Target, the bacterial endoribonuclease MazF: MIEVRRGDVVLVAFPFVSESQVQRKRRPALVVQSDRYNRRRAAVIIAAITSSRAHQELPSKVAVAKDSPEGLSAGLKLDSVVDCQTLATVPREEIVRRLGRFSPEFMRIVDRALEDALGLTPPT

Starting minibinder, 65 residues: MTRKERIKSKVEANKRLKDEKVRAQLIEITDKAEEEELIDVIIFVLGVLNNPDDDHSGQIKMMLS

Predicted complex (target, then binder):
Amino acid sequence: MIEVRRGDVVLVAFPFVSESQVQRKRRPALVVQSDRYNRRRAAVIIAAITSSRAHQELPSKVAVAKDSPEGLSAGLKLDSVVDCQTLATVPREEIVRRLGRFSPEFMRIVDRALEDALGLTPPT
Amino acid sequence: MTRKERIKSKVEANKRLKDEKVRAQLIEITDKAEEEELIDVIIFVLGVLNNPDDDHSGQIKMMLS
């Protein structure tokens, strides 16, 4: 079982149903659940990471260029978006491996995006 | 408004969540949280409000314990 920490970028085997069969796709995801919960739970809360080609510029979506310091540290192979509106709880067994991690500074940006996704950020 | 008050306001106003027991439990989780735990509450509340038909009972028990 892979240990994960908040800020880790992981490869997750997501289930989906196609033609009445359960299939799995491996997708990158960001561990957003704090480390105080990561030890106590069989499951981990993650934010979806998608390619930036499906982008819509929103405060709840954080763009990461694959060649940026953050993209390289995270092990991203594509220009990507951390989608803080798309959270999932996944069993730890579905985490295939760790790809990298984001810095604490980047995770503060993610925190603001998470707050925006819930609508807590006042309009300016 | 404090961050807790803002979170509770969003939980109270959400029209997709139909289960009033879950709504009350989200309010209790928010009230009990320490300031440094609020990001965890935000993450959990987001998951519930965006997936209101899922079974959250196990996670709710853990957050309240």
């Amino acid at each position: 079982m892979i240990e994960v920490r908040r800020g880790d970028v992981v490869l997750v085997a997501f289930p989906f149903v196609s033609e009445s069969q359960v299939q799995r796709k491996r997708r990158p995801a960001l561990v957003v659940q704090s480390d105080r919960y990561n030890r106590r739970r069989a499951a981990v809360i993650i934010a979806a990471i998608t390619s930036s080609r499906a982008h819509q510029e929103l405060p709840s979506k954080v763009a990461v260029a694959k060649d940026s310091p953050e993209g390289l540290s995270a092990g991203l192979k594509l220009d990507s978006v951390v989608d803080c509106q798309t959270l999932a709880t996944v069993p730890r067994e579905e985490i295939v491996r760790r790809l990298g991690r984001f810095s604490p500074e980047f995770m503060r940006i993610v925190d603001r995006a998470l707050e925006d996704a819930l609508g807590l950020t006042p309009p300016t | 408004m404090t961050r807790k008050e803002r979170i509770k306001s969003k939980v109270e106003a959400n029209k997709r969540l139909k289960d009033e027991k879950v709504r009350a439990q989200l309010i209790e989780i928010t009230d009990k949280a320490e300031e440094e735990e609020l990001i965890d509450v935000i993450i959990f509340v987001l998951g519930v409000l965006n997936n209101p038909d899922d079974d959250h009972s196990g996670q709710i028990k853990m957050m309240l314990s």

The site was a hydrophobic patch formed by MazF Val32, Ile45, Leu87, Leu114, Ala117, Leu118 and Leu120. Binder helix 3 covered it with Ile39, Ile42, Ile43, Val45 and Leu46, while its Asp40 met target Ser34 and Arg36. On one flank, Arg3 of binder helix 1 paired with target Glu115; on the other, binder helix 4 rested against target Tyr37, Arg40 and Arg41. All structures and binding outcomes here came from computation, not experiment.

Each round mutated the baseline, the best design up to that point. Residues belong to the binder unless marked as the target's or MazF's.

Round 1 assessed Lys10Gln + Glu36Ser, which was predicted to bind about as strongly as the baseline. Gln10 still lay against target Leu118 and Gly119 but lost lysine's hydrogen bond to the latter's backbone, suggesting that the bond was dispensable. Position 36 only grazed target Arg36 either way. Neither mutation was kept.

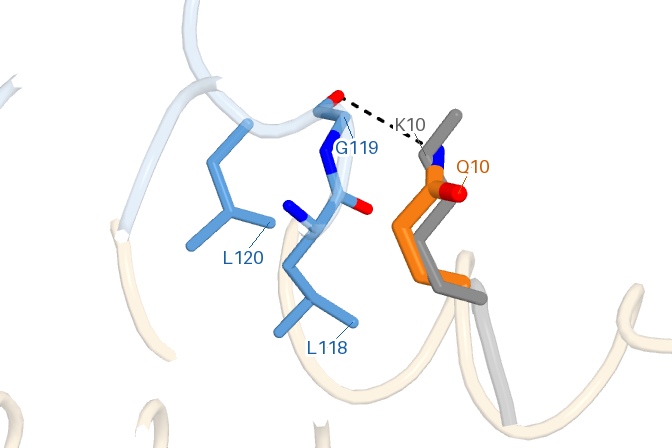
Lys10Gln beside target Leu118, Gly119 and Leu120, with the old side chain gray, the new one orange and target residues blue. Throughout, dashed lines are the polar contacts of just the one model drawn; the text follows the consensus of the predictions, so the two can differ.

In round 2, Glu36Lys + Leu46Ala was predicted to bind far worse and was dropped. Leu46 had nestled among target Leu87, Leu114, Ala117 and Leu118, and the variant could not be placed reliably. Alanine probably left a cavity there, although the charge reversal near target Arg36 may have contributed.

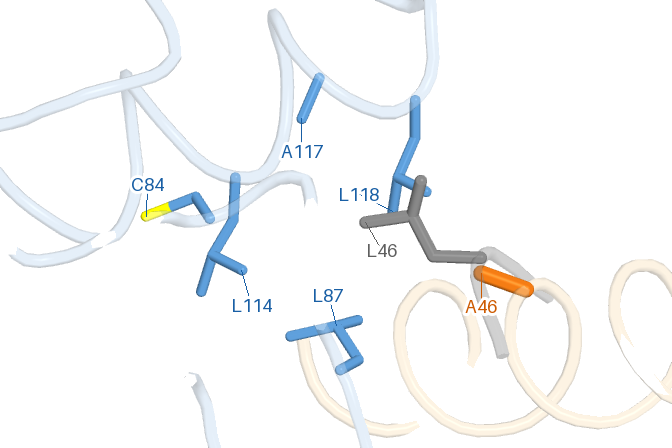
Leu46Ala among target Leu87, Leu114, Ala117 and Leu118.

For Ile42Leu + Ile43Ala in round 3, the modelled association was strongly disfavored, and the baseline stayed. Ile42 had touched target Leu114, Glu115, Leu118 and Leu120, and Ile43 target Val32, Ile45 and Leu114. No dependable complex emerged, perhaps because reshaping one side chain and shortening its neighbor loosened the hydrophobic center.

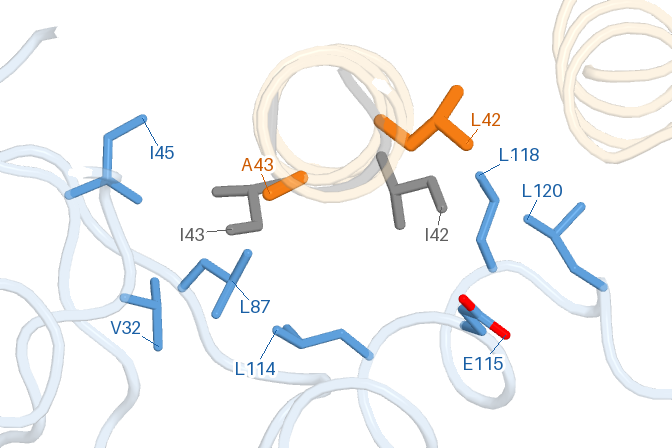
Ile42Leu + Ile43Ala overlaid on the baseline pose, with target Val32, Ile45, Leu114 and Leu118.

Round 4 tried Glu37Leu + Asp40Lys, which was expected to come out far behind and was discarded. Asp40 had hydrogen-bonded to target Ser34 and formed a salt bridge with target Arg36, which Glu37 only brushed. The variant's placement was uncertain, but lysine would plausibly repel that arginine.

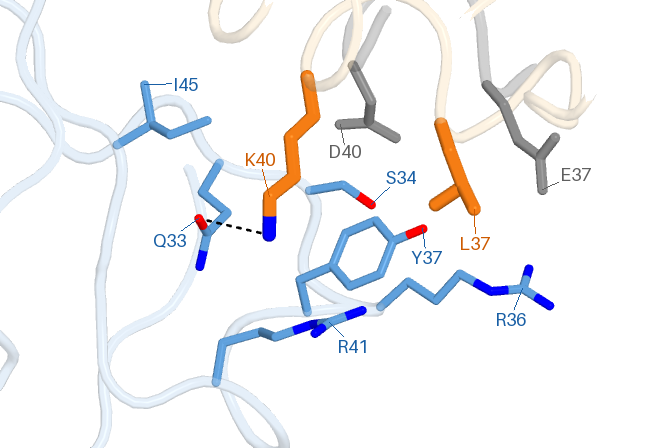
Glu37Leu + Asp40Lys near target Ser34, Arg36 and Tyr37.

Round 5 assessed Lys10Leu + Leu46Ser, whose computed binding was much weaker than the baseline's. It found no convincing position on MazF and was set aside. Serine is small and polar, probably a poor match for the leucine-lined pocket that Leu46 had filled, though Lys10 beside target Gly119 was lost as well.

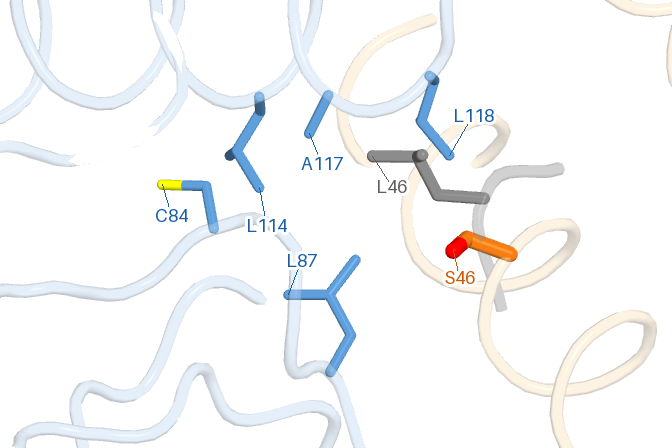
Leu46Ser facing target Leu87, Leu114, Ala117 and Leu118.

In round 6, Ile43Thr + Phe44Leu was predicted to bind better and became the baseline. Threonine, branched at the beta carbon like isoleucine but smaller, kept target Val32 and Ile45 while giving up target Leu114. Leu44 grazed target Ile45, whereas Phe44 had made no lasting contact. Elsewhere, Asp40 packed against target Ser34, Gln59 hydrogen-bonded to the backbone of target Ala43, and Met62 traded target Arg40 for Ala42. The binder may have settled more snugly, but neither mutation could be credited alone.

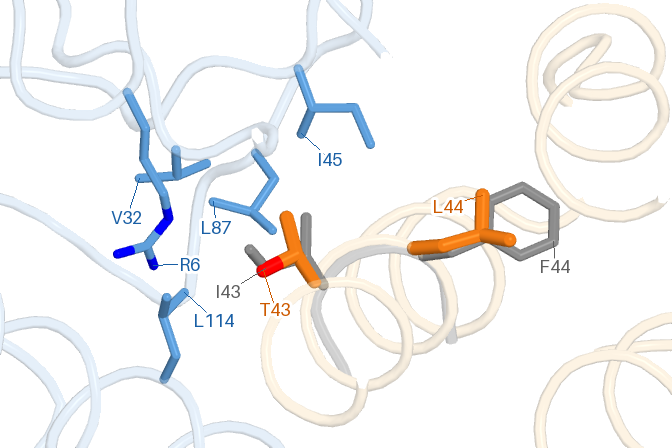
Ile43Thr + Phe44Leu with target Val32, Ile45, Leu87 and Leu114.

For Ile7Leu + Asn50Trp in round 7, the computed association was heavily disfavored, so both were dropped. Leu7 still touched target Leu120, and Trp50 kept the hydrogen bond to the backbone of target Gln85 while adding packing there. Lys10 lost target Leu118 and Met62 lost target Ala42, but these small changes hardly explained the result.

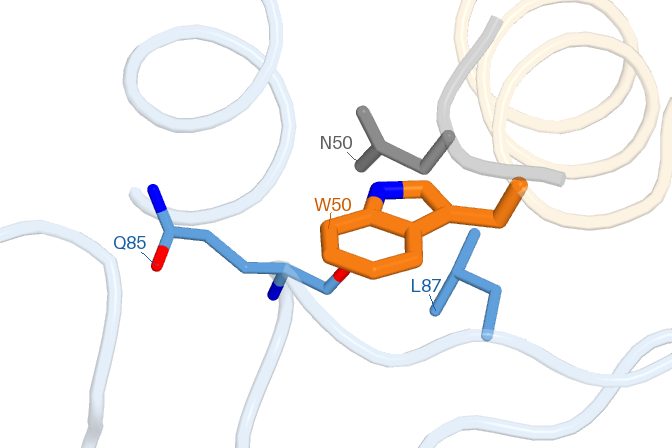
Asn50Trp next to target Gln85 and Leu87.

Round 8 tried Val45Ile + Gly47Leu, which was expected to come out ahead, and both were carried forward. Binder Ile45 touched target Leu118 as valine had. Gly47 had scarcely reached target Leu87, whereas Leu47 spread across target Ile45, Leu87 and Ala88. Covering this nonpolar strand surface was a plausible source of the gain, though the mutations were not tested separately.

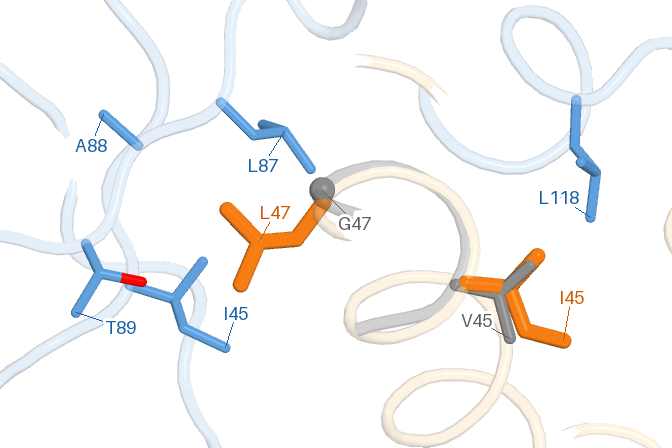
Val45Ile + Gly47Leu with target Ile45, Leu87, Ala88 and Leu118.

Round 9 assessed Gln59Asp + Met62Ala, which roughly matched the baseline in predicted binding and was not adopted. Asp59 replaced packing against target Arg41 and Ile45 with a salt bridge to that arginine and a hydrogen bond to target Thr89. Ala62 largely gave up methionine's contact with target Tyr37, so gains and losses may have cancelled.

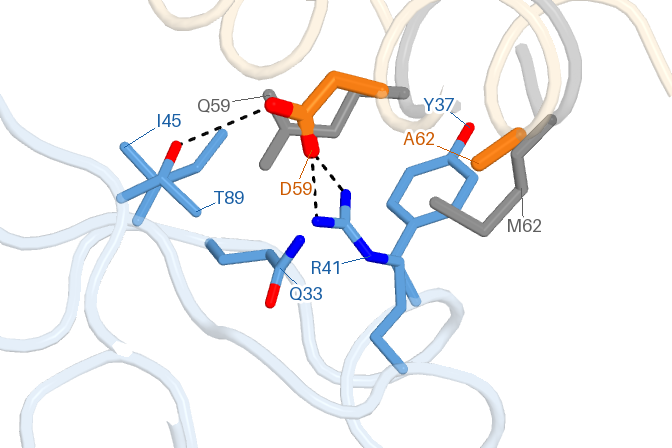
Gln59Asp + Met62Ala near target Tyr37, Arg41, Ile45 and Thr89.

In round 10, Ile42Asn + Leu46Phe was computed to bind far worse and was discarded. Both original residues had pressed against target Leu114 and Leu118, and the variant had no trustworthy bound structure. Burying a polar amide, crowding in a ring, or both could have been responsible.

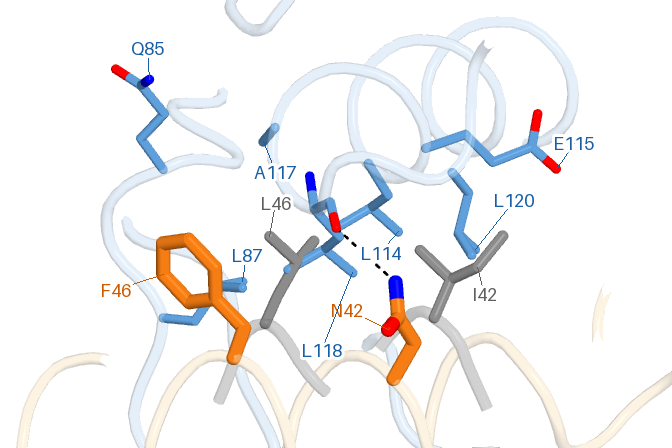
Ile42Asn + Leu46Phe among target Leu87, Leu114, Leu118 and Leu120.

For Arg3Lys + Ile7Thr in round 11, the predicted association was sharply disfavored, and the baseline stood. Arg3 had formed a salt bridge with target Glu115, and Ile7 had leaned on target Leu120. The variant's position was unresolved, perhaps because helix 1 lost its grip on this edge.

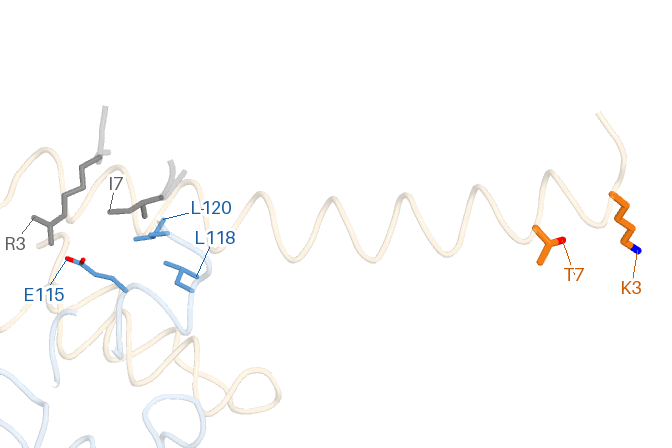
Arg3Lys + Ile7Thr overlaid on the baseline pose, with target Glu115, Leu118 and Leu120.

Round 12 tried Arg3Lys + Glu37Asp, which was expected to come out about level and was not kept. Both mutations preserved charge: Lys3 held the salt bridge to target Glu115, and Asp37 held one that Glu37 had by then formed with target Arg36. Thr43 slipped off target Val32. That lysine was tolerated here pointed to Ile7Thr as the likelier problem in round 11.

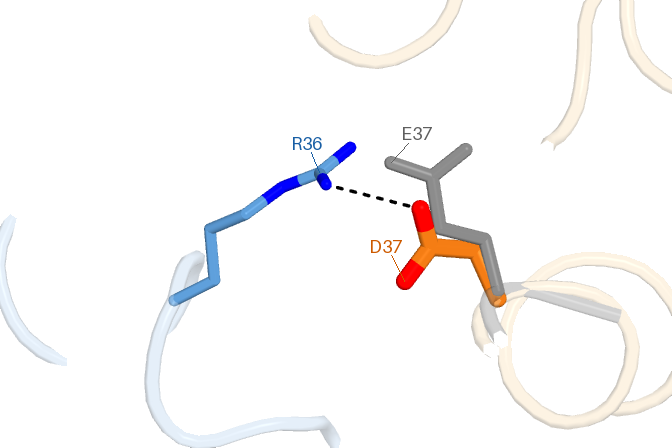
Glu37Asp beside target Arg36.

Round 13 assessed Glu37Leu + Leu47Phe, which was modelled as binding much less strongly and was dropped. Leu37 touched target Arg36 but could not form the salt bridge. Phe47 kept leucine's contacts and added target Thr89, while Gln59 lost target Ile45. The missing charge or the ring's bulk may have outweighed the added contact.

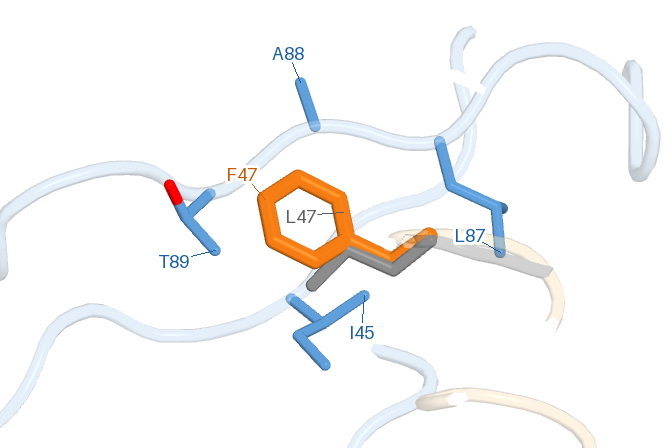
Leu47Phe over target Ile45, Leu87, Ala88 and Thr89.

In round 14, Thr43Lys + Leu46Tyr was predicted to bind far worse and was set aside. Thr43 had sat against target Val32 and Ile45, with Leu46 in the neighboring pocket. No reliable arrangement was found, probably because these nonpolar spaces could not take a long charged chain together with a bulky phenol.

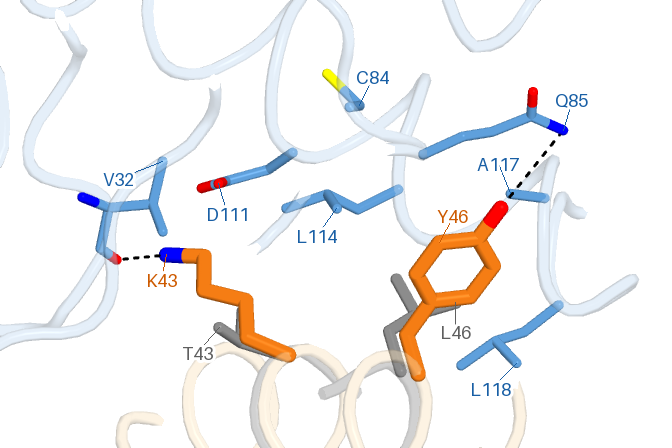
Thr43Lys + Leu46Tyr with target Val32, Leu114, Ala117 and Leu118.

For Gln59Tyr + Met62Leu in round 15, the computed association was on par with the baseline, which stayed. Tyr59 kept glutamine's packing, reached target Thr89, and hydrogen-bonded to target Gln33 and the backbone of target Ala43. Leu62 retained target Tyr37 and added target Arg40 and Arg41. Extra contacts on this flank apparently brought little.

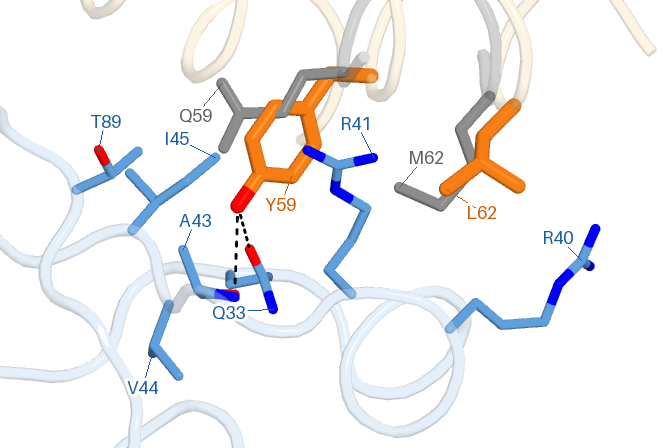
Gln59Tyr + Met62Leu near target Gln33, Arg40, Arg41, Ala43 and Thr89.

Round 16 tried Thr43Leu + Gly58Gln, which was expected to come out far behind and was discarded. Leu43 kept target Val32 but exchanged target Ile45 for Leu114. Gln59 also left target Ile45, gaining a hydrogen bond to target Arg41. Gly58 had skimmed that arginine, and Gln58 made no stable contact. Leucine's shape may have unseated the helix, though an effect of Gln58 could not be excluded.

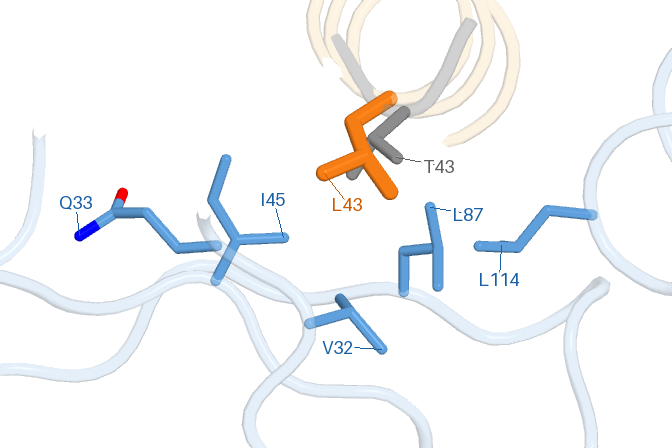
Thr43Leu among target Val32, Ile45, Leu87 and Leu114.

Round 17 assessed Arg6Lys + Leu46Ile, which was predicted to bind more strongly and was adopted. Binder Arg6 had rested on target Pro123, while Lys6 only brushed target Leu120. Ile46 met target Leu87, Leu114, Ala117 and Leu118, just as leucine had. A closer fit was possible, but the contacts did not explain the gain.

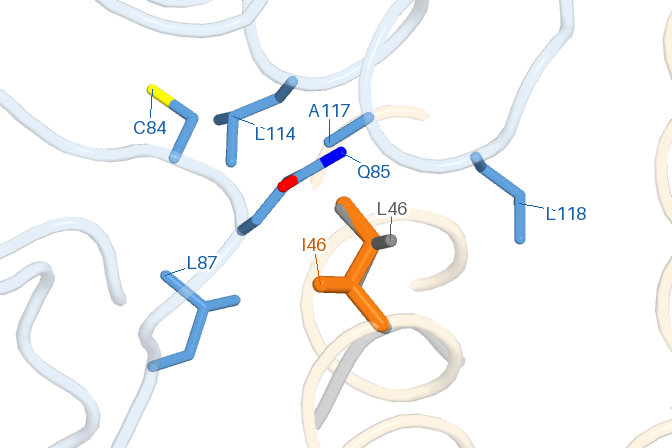
Leu46Ile among target Leu87, Leu114, Ala117 and Leu118.

The best design overall carried Arg6Lys + Ile43Thr + Phe44Leu + Val45Ile + Leu46Ile + Gly47Leu. Its interface was modelled with confidence, and it was predicted to bind far better than the starting design.

Final sequence: MTRKEKIKSKVEANKRLKDEKVRAQLIEITDKAEEEELIDVITLIILVLNNPDDDHSGQIKMMLS

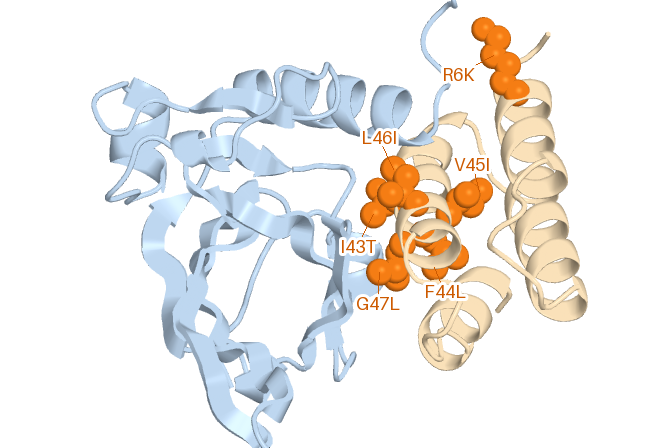
The final complex, with MazF pale blue, the binder pale orange and side chains that differ from the start as orange spheres.

The predictions favored an aliphatic face on helix 3: Ile39, Ile42, Ile45 and Ile46 against the target helix bearing Leu114 and Leu118, and Leu47 over the target strands. Position 46 suited isoleucine or leucine, and position 43 a compact beta-branched residue, threonine in the best design. Around this center they favored acidic residues at 37 and 40 facing target Arg36, a positive residue at 3 facing target Glu115, Ile7 on target Leu120, and Asn50 bonded to the backbone of target Gln85. Positions 59 and 62 accepted varied chemistry without a predicted gain.

The predictions disfavored designs with a small, polar or aromatic residue at 46, alanine, leucine or lysine at 43, a replacement for Ile7 or Ile42, a ring at 47 or 50, or a lost negative charge at 37 or 40. Because mutations always came in pairs, each single-position preference remained an inference.